Researcher: The target is the aldehyde ferredoxin oxidoreductase N-terminal domain-containing protein from Candidatus Thorarchaeota archaeon SMTZ-45.

Target sequence, possibly a single domain: MASGVDRVVQGAFYGTGATLNMDKVGFRPKLVRVVNVASGGLCRIEWFKGMADDTGVKTSIDGDISVLTSLGITPRANGFALGADTDLNVSGELCHYEAHE

Starting nanobody, numbered sequentially along the chain: QVQLQESGGGLVQAGGSLRLSCAASGNIDSVLWIGWYRQAPGKEREFVAAIYWDGVTVYADSVKGRFTISRDNAKNTVYLQMNSLKPEDTAVYYCASDDLNYWGQGTQVTVSS

This is the structural model for those sequences.
Amino acid sequence: MASGVDRVVQGAFYGTGATLNMDKVGFRPKLVRVVNVASGGLCRIEWFKGMADDTGVKTSIDGDISVLTSLGITPRANGFALGADTDLNVSGELCHYEAHE
Amino acid sequence: QVQLQESGGGLVQAGGSLRLSCAASGNIDSVLWIGWYRQAPGKEREFVAAIYWDGVTVYADSVKGRFTISRDNAKNTVYLQMNSLKPEDTAVYYCASDDLNYWGQGTQVTVSS
């Protein structure tokens, strides 16, 4: 990029309990963060360029940190997909995301 | 940017049905999802249902099986079909877009026992 300016998009969504395509970001991200802010805890995932598709670093409600080997984040041409992780992509639960170009 | 206007509220007996409409100004396809929320007096606003740009739907547990969200792209409108209504469904219903900054004025639904 000639200017060195990368876009950052943030937003909110409700989980579906199934793979969810977030295709309104507008670019293929190099970093994605998702936080489930529903009652009962902080559950989040972070994905960085270089990680495998459908993976990510997950922090569970108990504070345990692990790497998801499936059901995580996959970059897409105009956003990302969030897999059906049972702590993050919970049907009807509010999440926030941030995506960096 | 999308502006939203709710309609279709009213008084209905328990077990009855209503259909709410959320008419959008602007391109409804430009947002990730449009959803319905409700707020009873003295209570926090709660999520009811949402429909994503690709047609995927999500519902709060309290309304699953009774409420159906849908959209009509030709009319630029999202609908909430509410069946088997209960007094607990009494609230002001709002529609909102995915940035949560654009709320309609709300439409009152009152379910009498």

Modeller: All structures and binding outcomes here are computed predictions, not measurements.

Researcher: What does L100F, in the nanobody's CDR3, do?

Modeller: It is predicted to improve binding. Leu100 only grazes the target's Ala12, whereas Phe100 rests against it, probably because the broad ring covers that small nonpolar side chain better. The nanobody's Phe47 loses contact with target Gly92, but the net gain makes this candidate the reference.

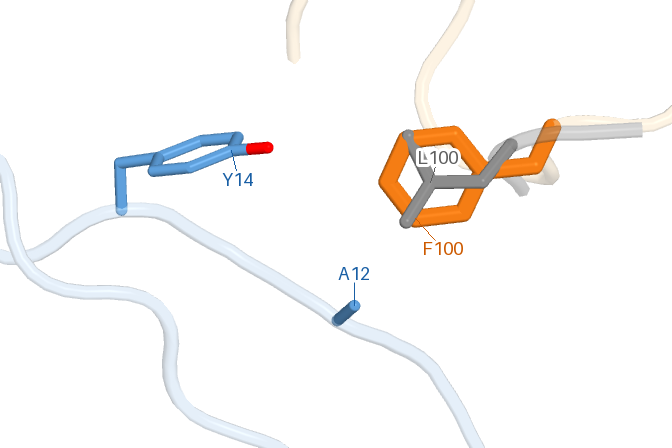
L100F beside target Ala12 and Tyr14, with the old side chain gray, the new one orange and target residues blue. Dashes in these pictures mark polar contacts in a single prediction; only those that persist from model to model count as bonds in the text.

Researcher: And W53D, in CDR2?

Modeller: The prediction is essentially unchanged, so the reference keeps Trp53. Tryptophan lies against the target's Asp23 and Lys24 and hydrogen-bonds to the backbone of Asn21. Aspartate retains only the Lys24 contact, but adds a salt bridge to it. The charge pairing seems to offset what is lost with the ring.

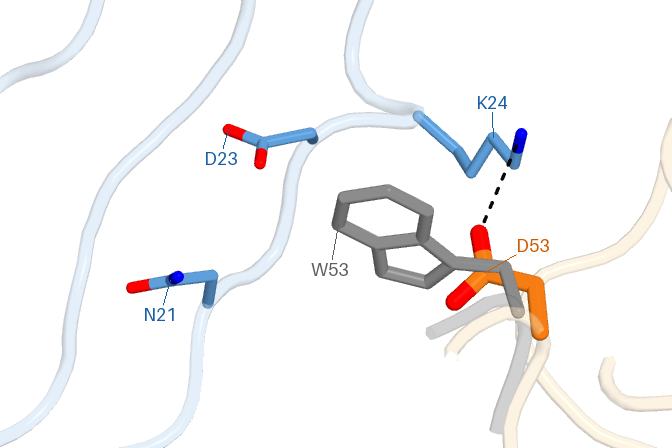
W53D with target Asn21, Asp23 and Lys24.

Researcher: How does its neighbour fare with Y52F?

Modeller: It comes out far behind in the prediction, with no reliable binding arrangement. Tyr52 sits against the target's Phe13 and Leu20 and hydrogen-bonds to the backbone of Tyr14. Phenylalanine lacks only the hydroxyl, which suggests that this bond is an important anchor.

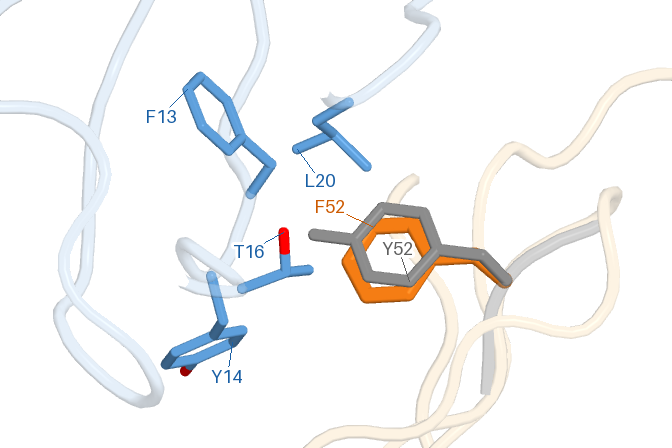
Y52F overlaid on the reference pose, with target Phe13, Tyr14, Thr16 and Leu20.

Researcher: What about V58K, also in CDR2?

Modeller: That brings a large predicted loss. Val58 nestles against the target's Ser91, but the lysine candidate cannot be placed on the target with confidence. A long, charged chain may be a poor substitute for valine's compact shape.

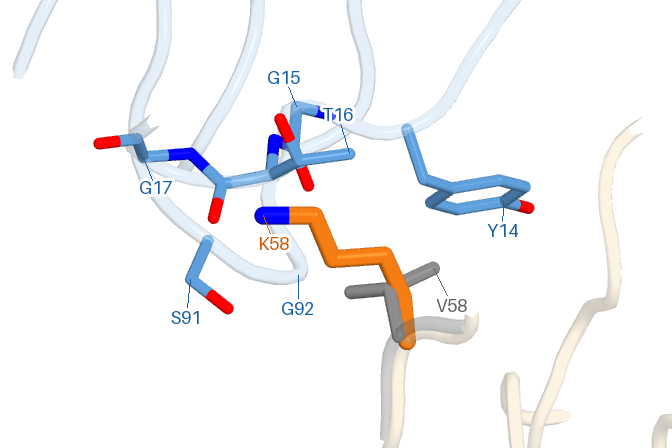
V58K overlaid on the reference pose, near target Thr16, Ser91 and Gly92.

Researcher: What happens in CDR1 with L32F?

Modeller: The modelled interaction gets much weaker. Leu32 fits against the target's Met22 and Lys24, and with phenylalanine no dependable complex emerges. The rigid ring may be too bulky for that space.

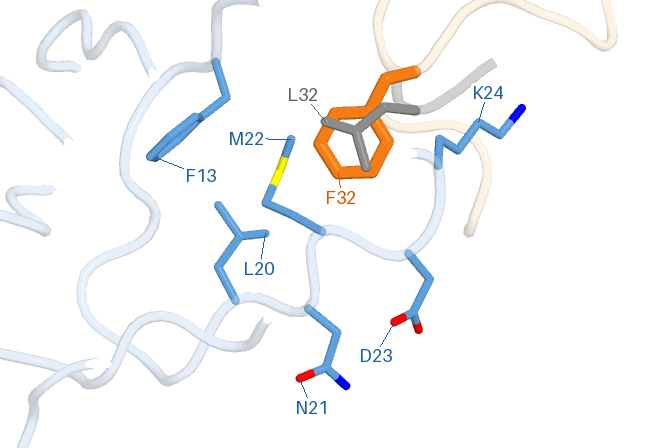
L32F near target Met22, Asp23 and Lys24.

Researcher: And V31I, next door?

Modeller: It is predicted to impair binding severely, leaving the nanobody's placement uncertain. Val31 only brushes the target's Lys24, so the contacts don't explain this. The added carbon might disturb the shape of CDR1.

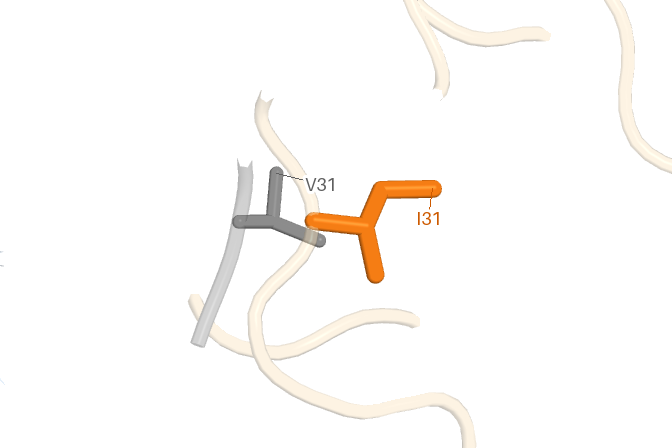
V31I, with no target residue close enough to be shown.

Researcher: What does Y52S give?

Modeller: A large predicted loss, without a credible docked structure. Serine has a hydroxyl, but is probably too short to reach the backbone of target Tyr14 as Tyr52 does. It also has no ring to lay against Phe13 and Leu20.

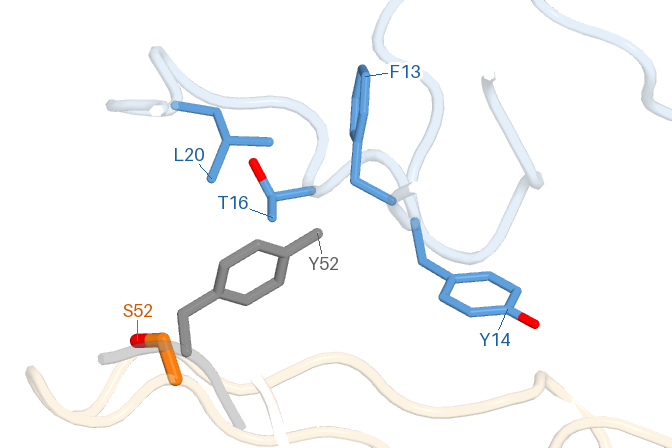
Y52S overlaid on the reference pose, with target Phe13, Tyr14, Thr16 and Leu20.

Researcher: How about D98N, in CDR3?

Modeller: This candidate comes out behind in the prediction. Asp98 makes only glancing contact with the target's Ala12. With Asn98 the nanobody docks differently, forming a backbone hydrogen bond to target Arg33. The negative charge may favor the original arrangement, though no salt bridge accounts for that.

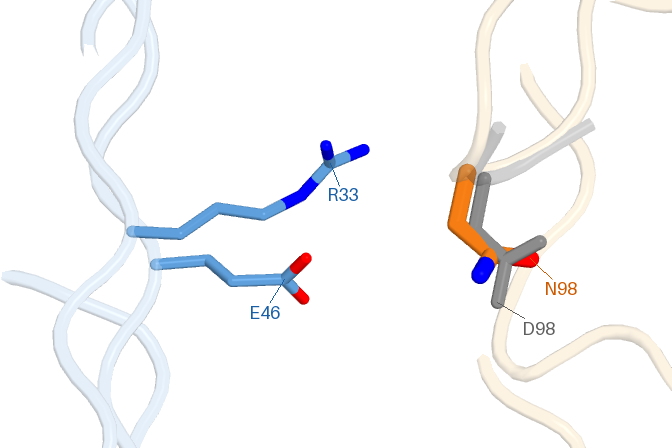
D98N with target Arg33 and Glu46, the reference nanobody overlaid on the candidate's pose.

Researcher: And D98E at the same position?

Modeller: Predicted binding stays about level, and Asp98 remains in the reference. Glutamate skims the target's Ala12, as aspartate does, and also Tyr97. Taken with the asparagine result, this suggests that charge matters more here than length.

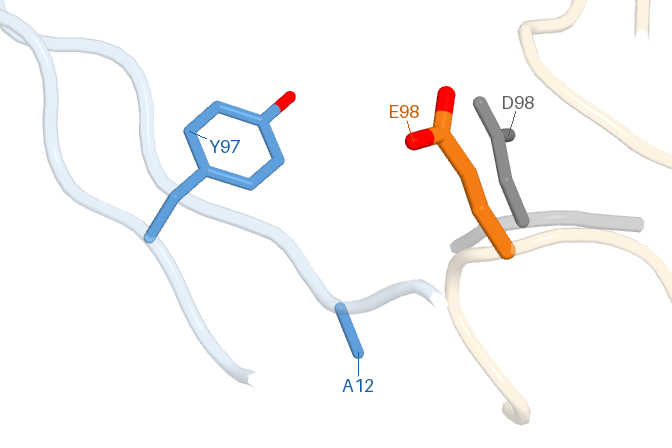
D98E with target Ala12 and Tyr97.

Researcher: What comes of F100Y?

Modeller: The modelled interaction gets weaker. Tyr100 keeps the contact with target Ala12 and also meets Tyr14 and Leu94, but the nanobody shifts. Its Leu32 now touches target Asp23, and its Tyr37 gains hydrogen bonds to the backbone of Tyr14 and Gly15.

In exchange, the nanobody's Asp29 loses its backbone hydrogen bond to Lys24, and its Trp33 loses both its hydrogen bond and its packing with Ala12. Accommodating the hydroxyl apparently costs more than the new contacts return.

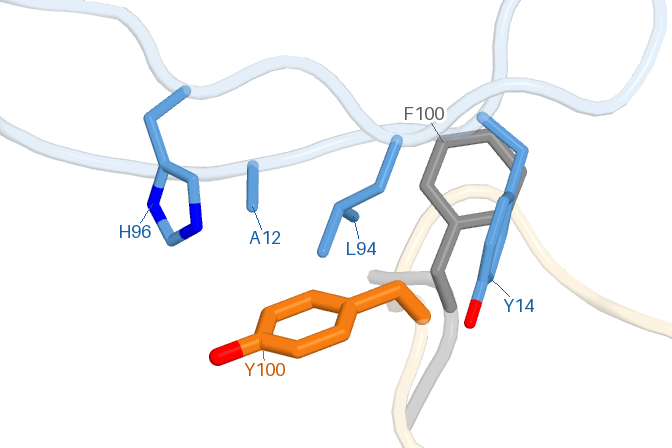
F100Y with target Ala12, Tyr14, Leu94 and His96, the reference nanobody overlaid on the candidate's pose.

Researcher: Where does V58G land?

Modeller: Far behind in the prediction, with no trustworthy fit to the target. Glycine removes the side chain that meets target Ser91 and makes the backbone more flexible. Either change could unsettle this part of CDR2.

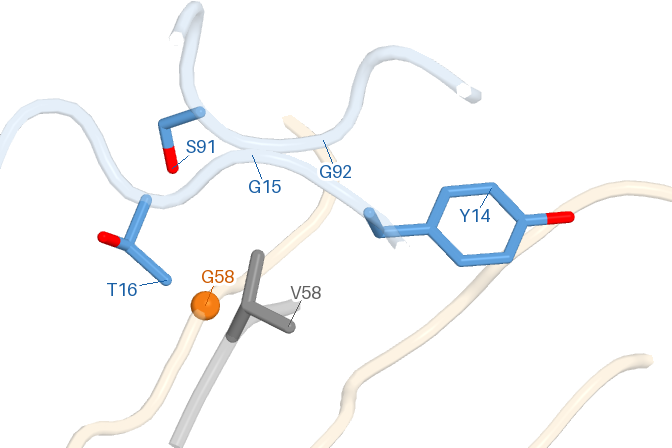
V58G near target Thr16, Ser91 and Gly92.

Researcher: What is the outcome for Y52L?

Modeller: Modelled binding weakens sharply, and no convincing complex forms. Leucine is nonpolar, like the target's Phe13 and Leu20, but its side chain cannot hydrogen-bond to the Tyr14 backbone. Phenylalanine, serine and leucine all lack what tyrosine offers, a hydroxyl held at the end of a ring, and that combination appears to be what counts.

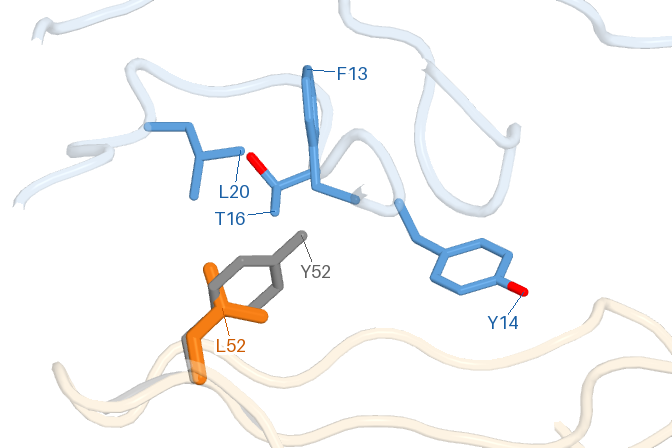
Y52L overlaid on the reference pose, with target Phe13, Tyr14, Thr16 and Leu20.

Researcher: And Y59W, further along CDR2?

Modeller: It is predicted to impair binding. Either ring has only marginal contact with the target's Gly92, but with tryptophan the nanobody's Trp53 loses target Asp23 and its Val58 loses Ser91. The larger ring may nudge its neighbours out of position.

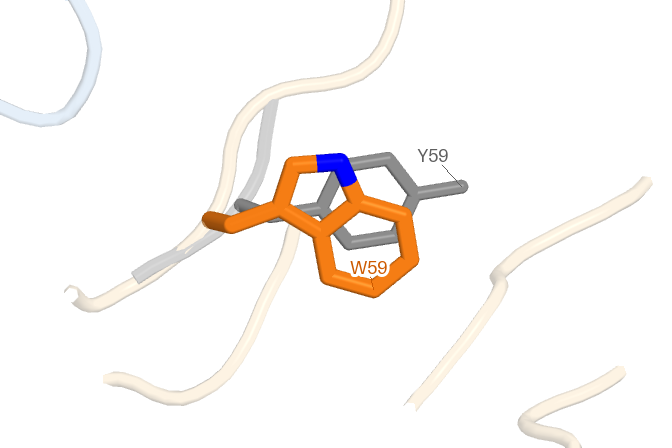
Y59W, with no target residue near enough to appear.

Researcher: How does the mutation L32I do?

Modeller: The predicted loss is large, and the docking becomes unreliable. Isoleucine matches leucine in size and nonpolar character, but branches closer to the backbone. Shape therefore seems to govern the fit against the target's Met22 and Lys24.

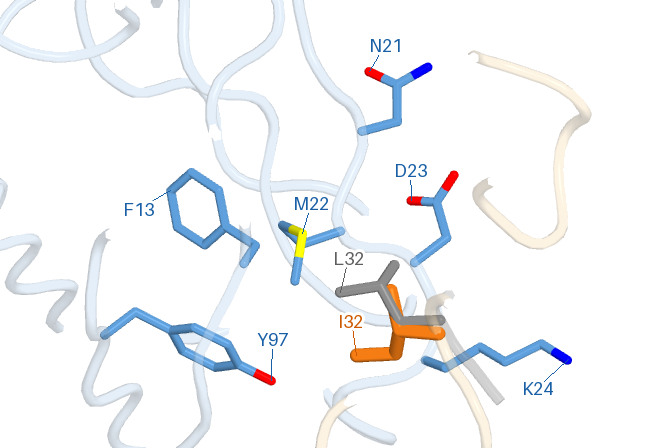
L32I near target Met22, Asp23 and Lys24.

Researcher: What about S30R, in CDR1?

Modeller: It comes out behind in the prediction. Arginine, like serine, stays at the fringe of the target's Lys24, while the nanobody's Val58 loses its contact with Ser91. Placing a positive charge near a lysine may be unfavorable, though that doesn't readily explain the distant change.

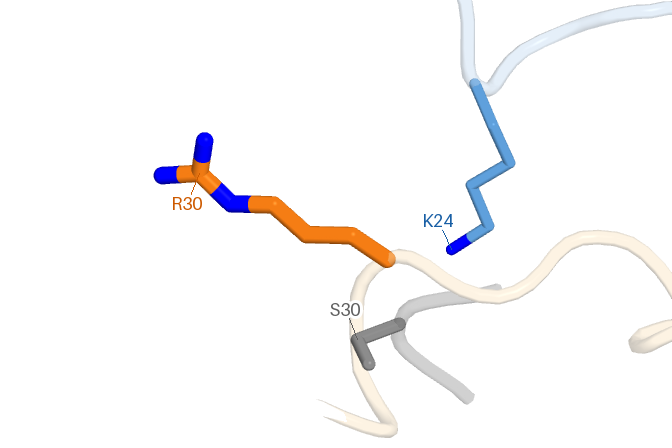
S30R with target Lys24.

Researcher: And Y59F?

Modeller: There is no appreciable predicted change, so Tyr59 stays. Phenylalanine keeps the same faint contact with the target's Gly92. The hydroxyl looks dispensable here, unlike that of the nanobody's Tyr52.

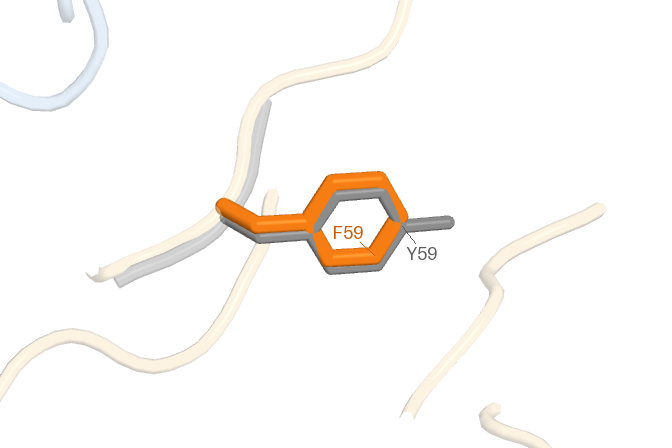
Y59F, with no target residue within drawing range.

Researcher: What does V58L do?

Modeller: The modelled interaction becomes far weaker, with no well-defined placement. Leucine is nonpolar like valine, but longer and differently branched. Since lysine and glycine also fare badly, the spot beside target Ser91 seems to call for valine's particular size and shape.

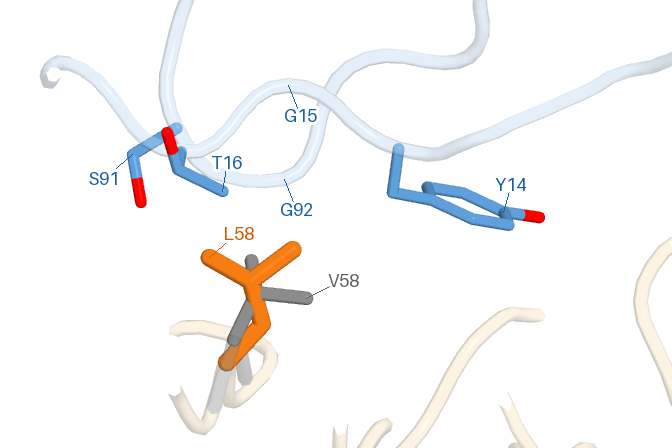
V58L near target Thr16, Ser91 and Gly92.

Researcher: How does L32N fare?

Modeller: It comes out ahead in the prediction and becomes the reference. Asn32 preserves leucine's contacts with the target's Met22 and Lys24, and adds hydrogen bonds to the backbone of Asp23 and Lys24. Asparagine branches at the same carbon as leucine, so it plausibly fits where phenylalanine and isoleucine do not, while its amide pairs with backbone groups that leucine cannot satisfy.

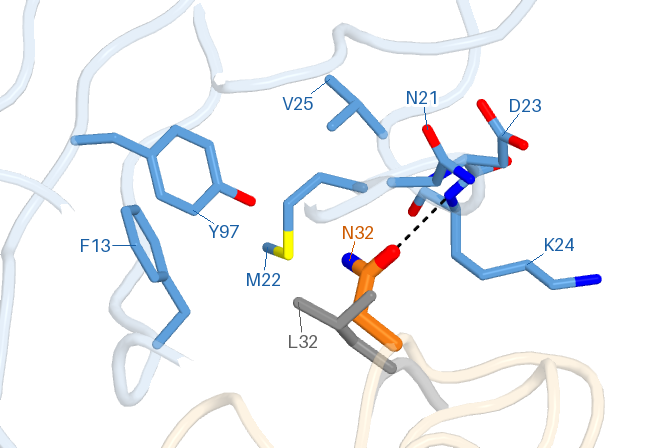
L32N near target Met22, Asp23, Lys24 and Val25.

Researcher: Which design is best overall?

Modeller: The one carrying L100F and L32N. It comes out far ahead of the starting nanobody in the prediction, although confidence in its modelled interface is only moderate.

Its sequence is: QVQLQESGGGLVQAGGSLRLSCAASGNIDSVNWIGWYRQAPGKEREFVAAIYWDGVTVYADSVKGRFTISRDNAKNTVYLQMNSLKPEDTAVYYCASDDFNYWGQGTQVTVSS

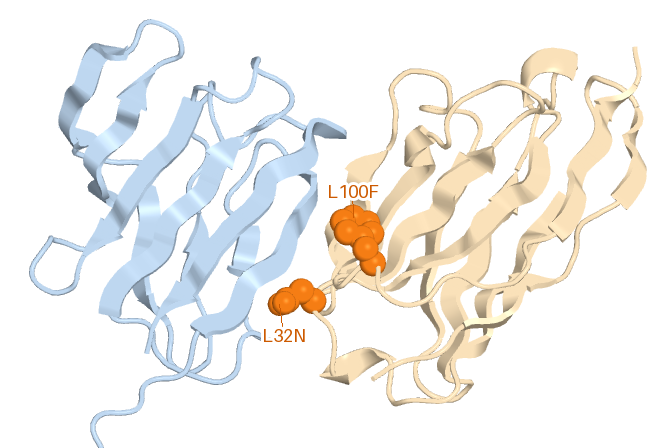
The whole final complex, with the target pale blue, the nanobody pale orange and the side chains changed from the start as orange spheres.

Researcher: What does this target want from a binder?

Modeller: The predictions favor aromatic side chains along the target's Ala12 to Tyr14 strand. In the final design, Phe100 covers Ala12, Tyr14 and Leu94, and Tyr52 combines ring packing with a hydrogen bond to the Tyr14 backbone. The nanobody's Trp33, Tyr37 and Phe47 also engage this strand, though no mutation tests them.

Around the target's Met22 to Lys24, the predictions favor asparagine at nanobody position 32, with a leucine-like shape that can also hydrogen-bond to the backbone. Asp29 adds a backbone hydrogen bond to Lys24, and position 53 accepts either tryptophan or aspartate. Elsewhere on the nanobody, they favor a compact valine at 58, valine at 31, an acidic residue at 98, and tyrosine or phenylalanine at 59.

They argue against replacing Tyr52 or Val58, using phenylalanine or isoleucine at 32, and adding a hydroxyl at 100. Larger side chains on the periphery, as with Arg30, Ile31 and Trp59, also bring predicted losses, even though those positions hardly meet the target.